Designing a minibinder against the UPF0102 protein ENI99_09090

The target is ENI99_09090, a UPF0102 family protein from Gammaproteobacteria: MPLPADAGARAEETARLFLERQGLRLVERNYRCRLGEIDLIMRDGATLAFVEVRYRRRSGFGSPAESITAAKQRRIIAAAMHFLQWKQGRKPPPCRFDVLAIAGKETQNIDWIKDAFQADF

Its site includes a helix running through R74, M81 and Q85, loops carrying R34, L35 and P92, and a tail ending in F121.

The starting design is a 91-residue minibinder: MSFREELKADIKEAISEGGYGGNPDAYAPLFVFMRFMYMKIIRRRRSGSSSAAAASEAIYEEAIADMKELTAGDPELFEEFKSEFRELVAQ

Here is the predicted structure of the unmutated complex.
């Protein structure tokens, strides 16, 4: 039985299972480096998806949009660059940045936002 | 300040906070910095602007100056990353 104290960990596990059911394959969980962190790294065919999992205990009509701040986007992008430098070699695959918004006490409401932001250099 | 310039600043701050003491993983932010500056150069080269070469050279010199500052306590490390960056840009 999972401990009740970590709703974030439950949300991440829910996100992983949901994405696997969509056909994606897990590459890495909770990748961390000095530059930042990435909740899930998934392979979607030829594409590497860097996934930010957002959890809200309350789900309700009219909730604020699940946008990621510019500062958080920079940290995710920097961590992705770090992962690609050490893990993917000279020709990294196509990449994208997704957000998986999970809401509700039972983590029952899932909104998958593909390509939620871009790392345009 | 643009999104890219703020990203550059975030990377530089992480390097400055990390230190270098023989741990190879401590060098990873410097490699990320080099790749960031390289992509900035490539973007300018691909712009098609008549000033693309001058702008690329300015970015290259900026990167070298930043690397010198970021590795100020270790001149051998600076020369190593400078050499690596030159090879990267030449590709």
């Amino acid at each position: 039985m999972p401990l009740p104290a970590d709703a974030g960990a439950r949300a991440e596990e829910t996100a992983r299972l949901f994405l696997e059911r969509q056909g994606l394959r897990l590459v890495e969980r909770n990748y961390r480096c000095r530059l930042g962190e990435i909740d899930l790294i998934m392979r979607d065919g030829a594409t590497l998806a860097f996934v930010e999992v957002r959890y809200r205990r309350r789900s309700g009509f009219g909730s604020p949009a699940e946008s990621i701040t510019a500062a958080k986007q920079r940290r995710i992008i920097a961590a992705a660059m770090h992962f690609l430098q050490w893990k993917q070699g000279r020709k990294p695959p196509p990449c994208r940045f997704d957000v998986l918004a999970i809401a509700g006490k039972e983590t029952q409401n899932i909104d998958w936002i593909k390509d939620a932001f871009q790392a345009d250099f | 300040m643009s999104f890219r310039e703020e990203l550059k600043a975030d990377i530089k701050e992480a390097i400055s906070e990390g230190g270098y003491g023989g741990n190879p993983d401590a060098y990873a932010p410097l490699f990320v910095f080099m790749r960031f500056m390289y992509m900035k150069i490539i973007r300018r080269r691909r712009s098609g602007s008549s000033s693309a070469a001058a702008a690329s050279e300015a970015i290259y010199e900026e990167a070298i100056a930043d690397m010198k500052e970021l590795t100020a306590g270790d001149p051998e490390l600076f020369e190593e990353f400078k050499s690596e960056f030159r090879e990267l840009v030449a590709q």

All structures and binding outcomes here are computed, not measured. Each trial changes the working design, the best so far. The starting design has no reliably predicted placement on the target, so its contacts are unknown.

Trial 1 makes E6→L, removing a charge from the binder's first helix. The predicted effect is that binding gets weaker. Neither version docks convincingly, so contacts offer no explanation.

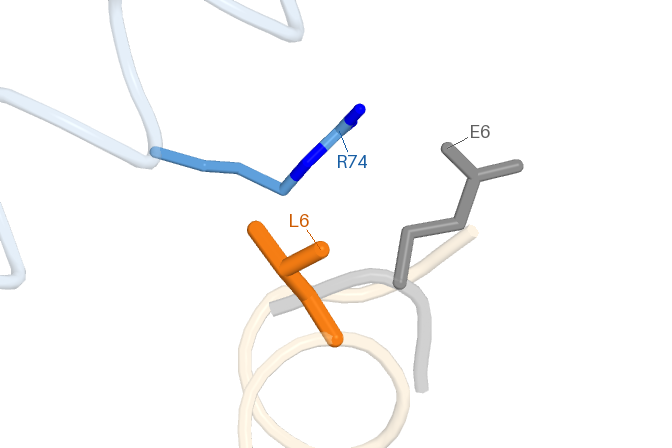
E6→L beside target R74, with the old side chain gray, the new one orange and target residues blue. Dashes in these pictures mark polar contacts in a single prediction; only those that persist from model to model count as bonds in the text.

Trial 2 shortens a side chain in the binder's second helix with M39→A. Predicted affinity comes out behind the working design's. Placement remains uncertain, as does the cause.

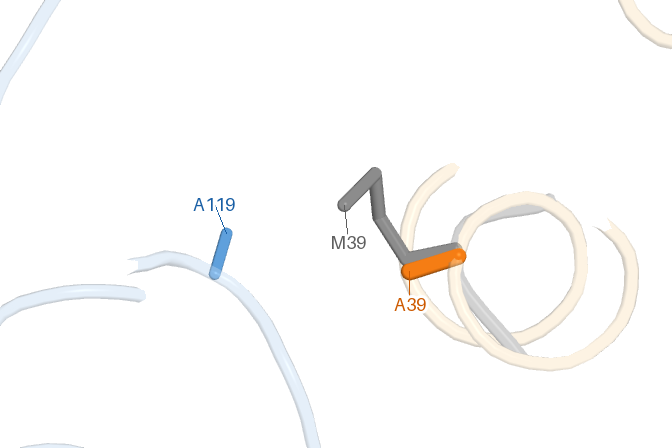
M39→A with target A119, the old binder overlaid on the new pose.

Trial 3 puts a more polar ring in the first helix with F3→H. Grafting this on loosens the predicted grip, again with no dependable structure to explain why.

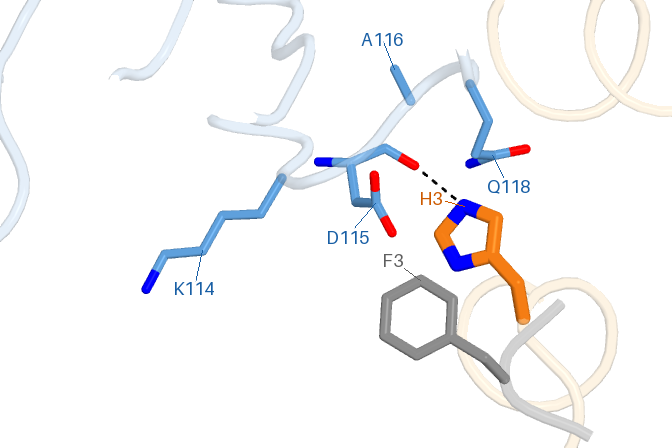
F3→H with target K114, D115, A116 and Q118, the old binder overlaid on the new pose.

Trial 4 makes R43→K in the second helix, keeping the positive charge. The variant looks like a better binder in prediction and becomes the working design. A credible complex now appears, with K43 resting against target F121 and hydrogen bonding to its backbone. The slimmer lysine may fit the target's chain end more easily.

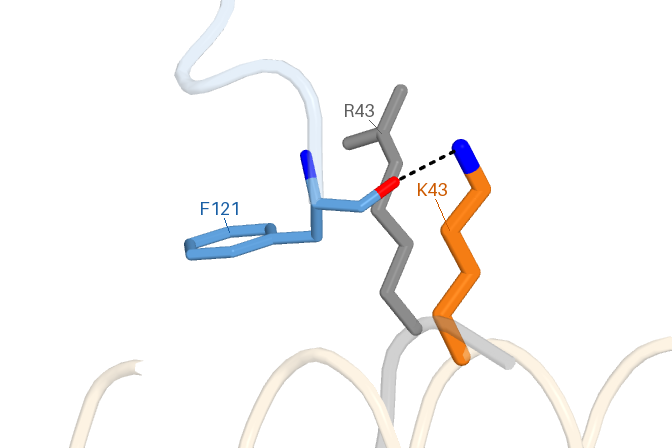
R43→K with target F121, the old binder overlaid on the new pose.

Trial 5 combines A28→K, R35→K and I42→V in the second helix. A28 grazes target L35 and H82, R35 lies against target M81, L84 and Q85, hydrogen bonding to the last, and I42 brushes target P92. Together the changes are predicted to impair binding severely. The docking becomes unreliable, and no single change can be blamed.

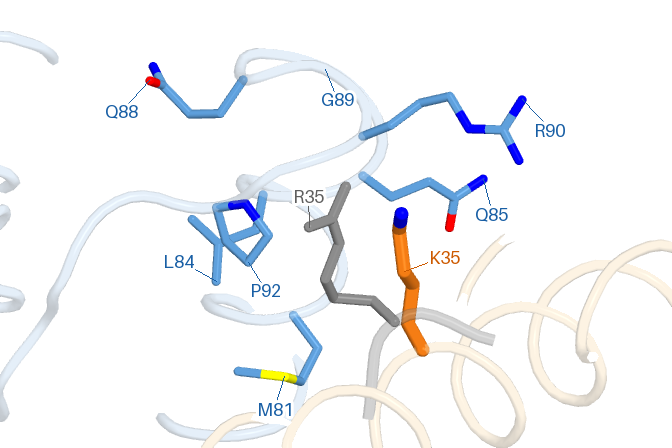
R35→K with target M81, L84, Q85, Q88, G89, R90 and P92.

Trial 6 changes that same arginine alone, R35→Q. Predicted binding is improved, and the change is kept. Q35 lies against the same target residues, although the hydrogen bond to Q85 goes, as does binder V32's contact with target M81. A shorter, neutral side chain may better suit this partly hydrophobic patch near target R90.

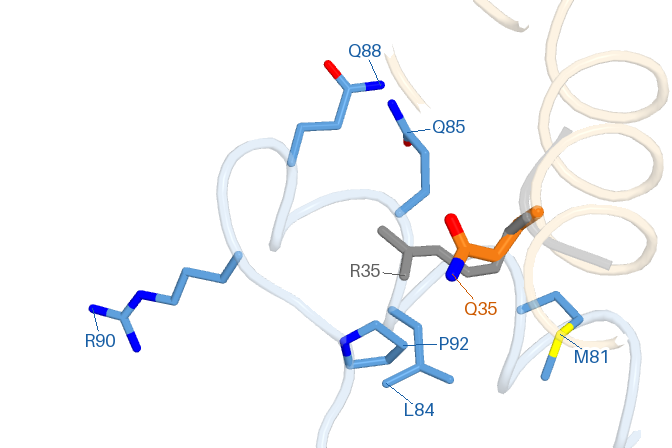
R35→Q with target M81, L84, Q85, Q88, R90 and P92.

Trial 7 makes L7→V in the first helix, where the leucine only skims target L35. The computed effect is that binding gets much weaker, with no trustworthy placement. So light a contact hardly explains this; valine, a poorer helix former, may unsettle the binder itself.

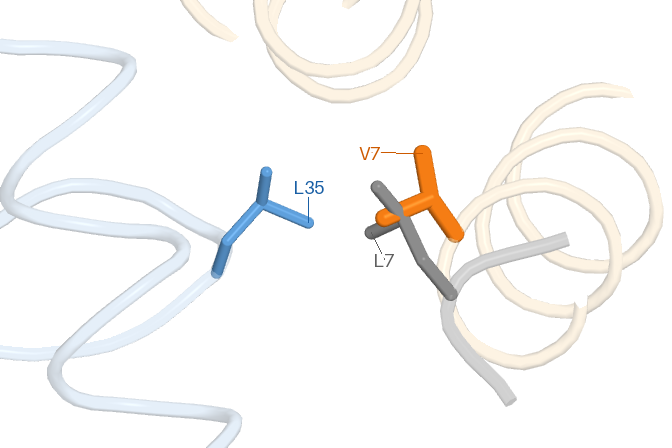
L7→V with target L35.

Trial 8 makes R46→W in the second helix, where the arginine hydrogen bonds to the backbone of target P92. Predicted affinity falls far behind, and the docking turns uncertain. A rigid indole probably cannot reproduce the bond made by a long, flexible donor.

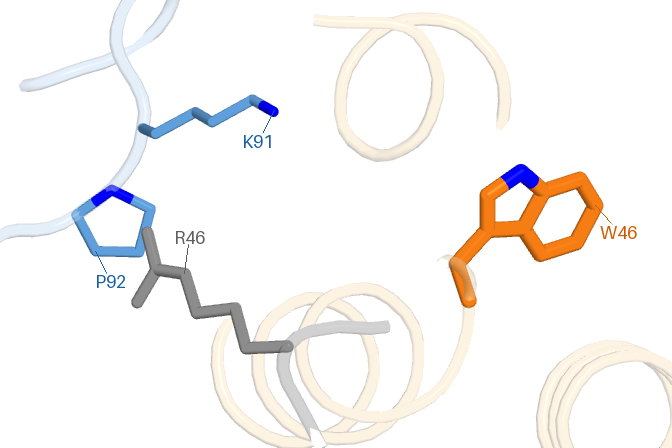
R46→W with target K91 and P92, the variant overlaid on the earlier pose.

Trial 9 makes F3→W, enlarging a ring that now sits against target R74 and I77. This greatly loosens the predicted grip and leaves no dependable complex. Since histidine also fared worse, albeit in the starting design, the position may favor phenylalanine's size and wholly nonpolar ring.

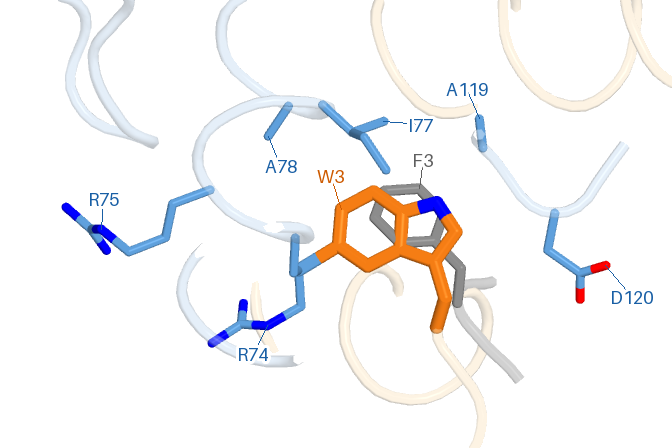
F3→W with target R74, R75, I77, A78, A119 and D120.

Trial 10 makes F36→N in the second helix, where the ring contacts target M81 and F121. The modelled variant looks like a far worse binder, with no clear placement. Asparagine is probably too small and polar to bridge these hydrophobic side chains.

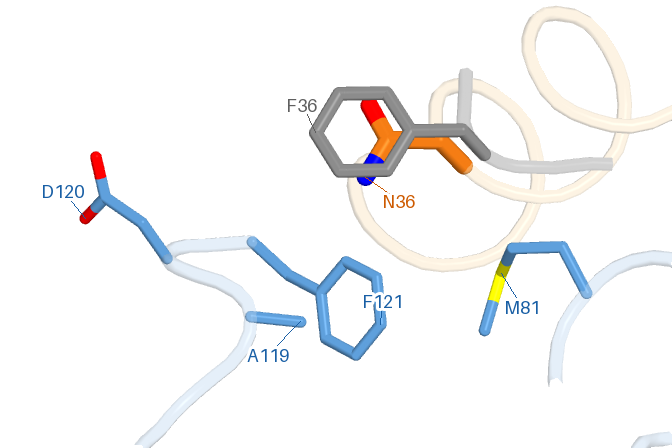
F36→N with target M81, A119, D120 and F121, the variant overlaid on the earlier pose.

Trial 11 combines D25→Q, K40→F and R46→M. D25 makes a backbone hydrogen bond with target R34, K40 leans on target F121, and R46 bonds to target P92. The set is expected to impair binding badly, and the docking is no longer credible. Methionine cannot donate R46's hydrogen bond, which echoes the tryptophan result, but any of the changes could be responsible.

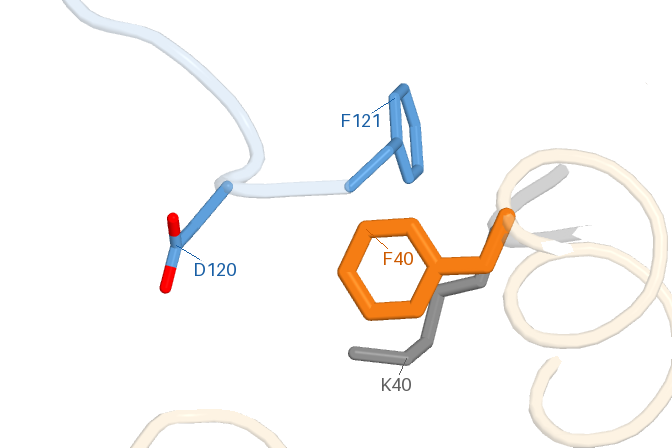
K40→F with target D120 and F121, the variant overlaid on the earlier pose.

Trial 12 returns to E6→L, with the glutamate now lying against target R74 in a salt bridge. Predicted binding is heavily impaired, and the placement becomes doubtful. Leucine lost in the starting design too, and here the likely cost is the missing charge pair.

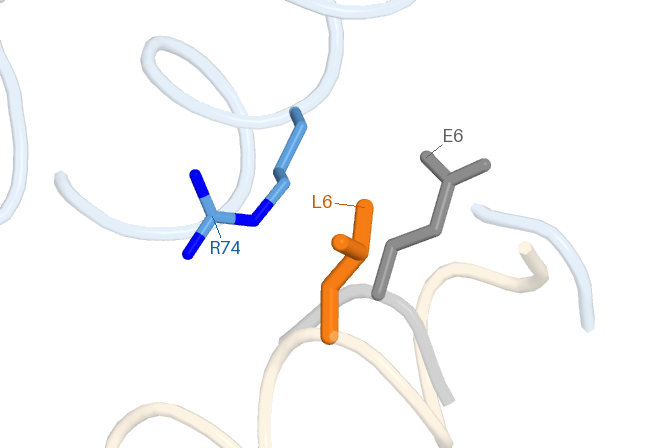
E6→L with target R74.

Trial 13 makes F36→Y, adding a hydroxyl to the ring between target M81 and F121. The predicted effect is that binding gets stronger, and the change is carried forward. Y36 keeps both contacts, touches target A119, and hydrogen bonds to the backbone of A119 and D120. Binder V32 regains target M81, and binder M1 gains a backbone hydrogen bond with target R74. Tyrosine apparently supplies the bulk asparagine lacked while also fastening the target's tail.

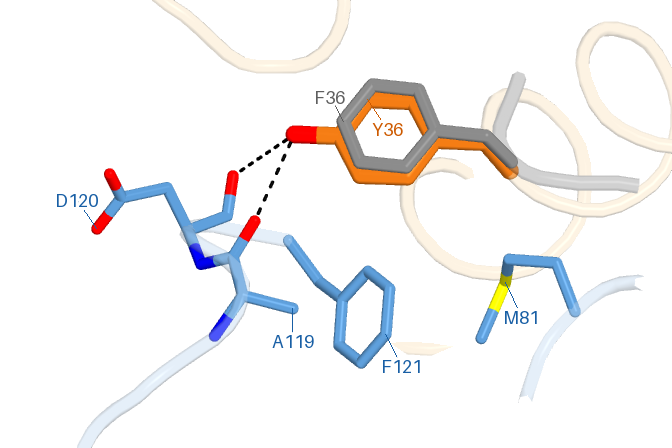
F36→Y with target M81, A119, D120 and F121.

Trial 14 pairs A28→T with L88→K in the fourth helix. A28 lightly touches target R34, L35 and H82, while L88 just reaches target Q85. Predicted affinity comes out ahead, and both changes stay. T28 settles against target C33, R34 and H82, while K88 has no lasting partner. Binder M1's hydrogen bond and Y36's packing against target A119 disappear. Threonine may fill space that alanine left, though neither change is tested alone.

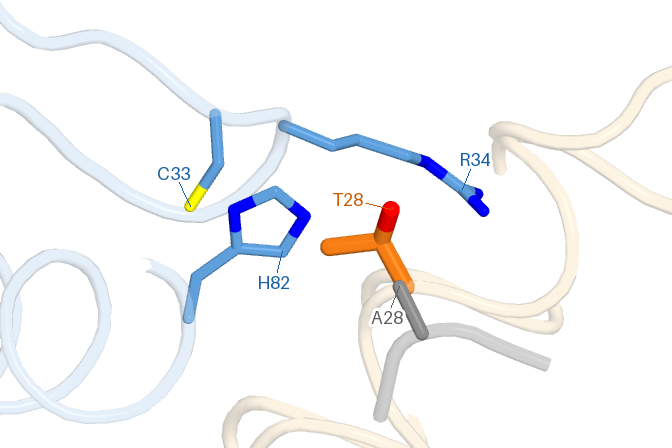
A28→T with target C33, R34 and H82.

Trial 15 makes F31→Q in the second helix, where the ring has only glancing contact with target Q85. Grafting it on sharply loosens the predicted grip and leaves the docking uncertain. That faint contact does not account for the loss.

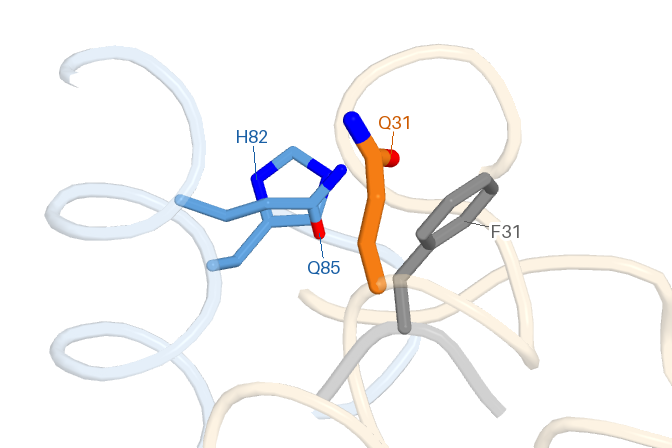
F31→Q with target H82 and Q85, the variant overlaid on the earlier pose.

Trial 16 combines F31→Q with K12→R and A26→L. F31 grazes target Q85, K12 in the first helix has no steady partner, and A26 makes a backbone hydrogen bond with target R34. The variant looks like a better binder in prediction, and all three changes are kept. Q31 rests against target Q85, while R12 and L26 make no persistent target contact. Binder D25 gains a salt bridge with target R34, binder P29 loses contact with that arginine, and Y36 regains target A119. Because F31→Q loses alone, its effect seems to depend on one or both companions, perhaps through a shift around target R34.

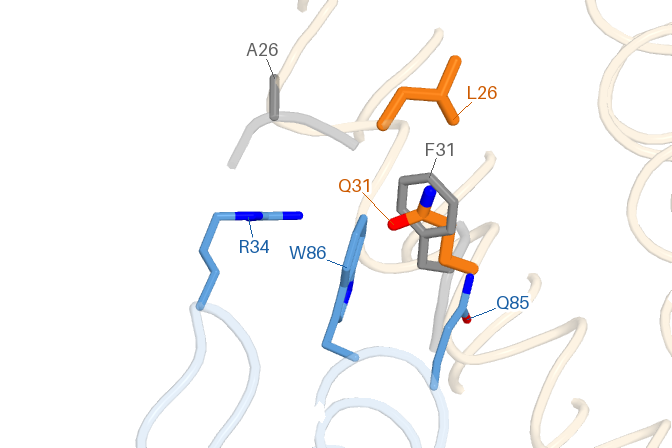
F31→Q and A26→L with target R34, Q85 and W86.

The best design overall carries K12→R, A26→L, A28→T, F31→Q, R35→Q, F36→Y, R43→K and L88→K. It has a confidently modelled interface and is predicted to bind far better than the start: MSFREELKADIREAISEGGYGGNPDLYTPLQVFMQYMYMKIIKRRRSGSSSAAAASEAIYEEAIADMKELTAGDPELFEEFKSEFREKVAQ

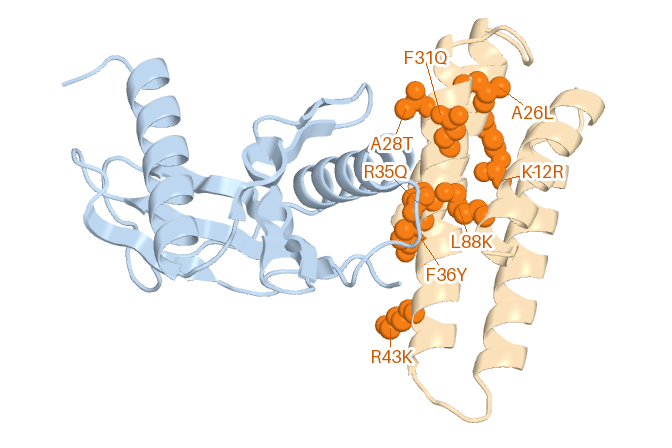
The final complex, with the target pale blue, the binder pale orange and side chains that differ from the start as orange spheres.

The predictions favor a binder whose second helix covers the target's hydrophobic M81, L84, P92 and F121. Binder position 36 wants an aromatic ring, preferably tyrosine, whose hydroxyl can reach the tail's backbone. V32 and M39 add nonpolar packing, and Y38 and I42 cover target P92. Glutamine is favored over arginine at binder position 35, and lysine over arginine at 43.

Around this core, the models favor binder F3 and E6 against target R74, binder D25 paired with target R34, and a long hydrogen bond donor at position 46. They argue against shrinking binder L7, F36 or M39, putting histidine or tryptophan at position 3, making E6 or R46 hydrophobic, and introducing Q31 without the changes that accompany it.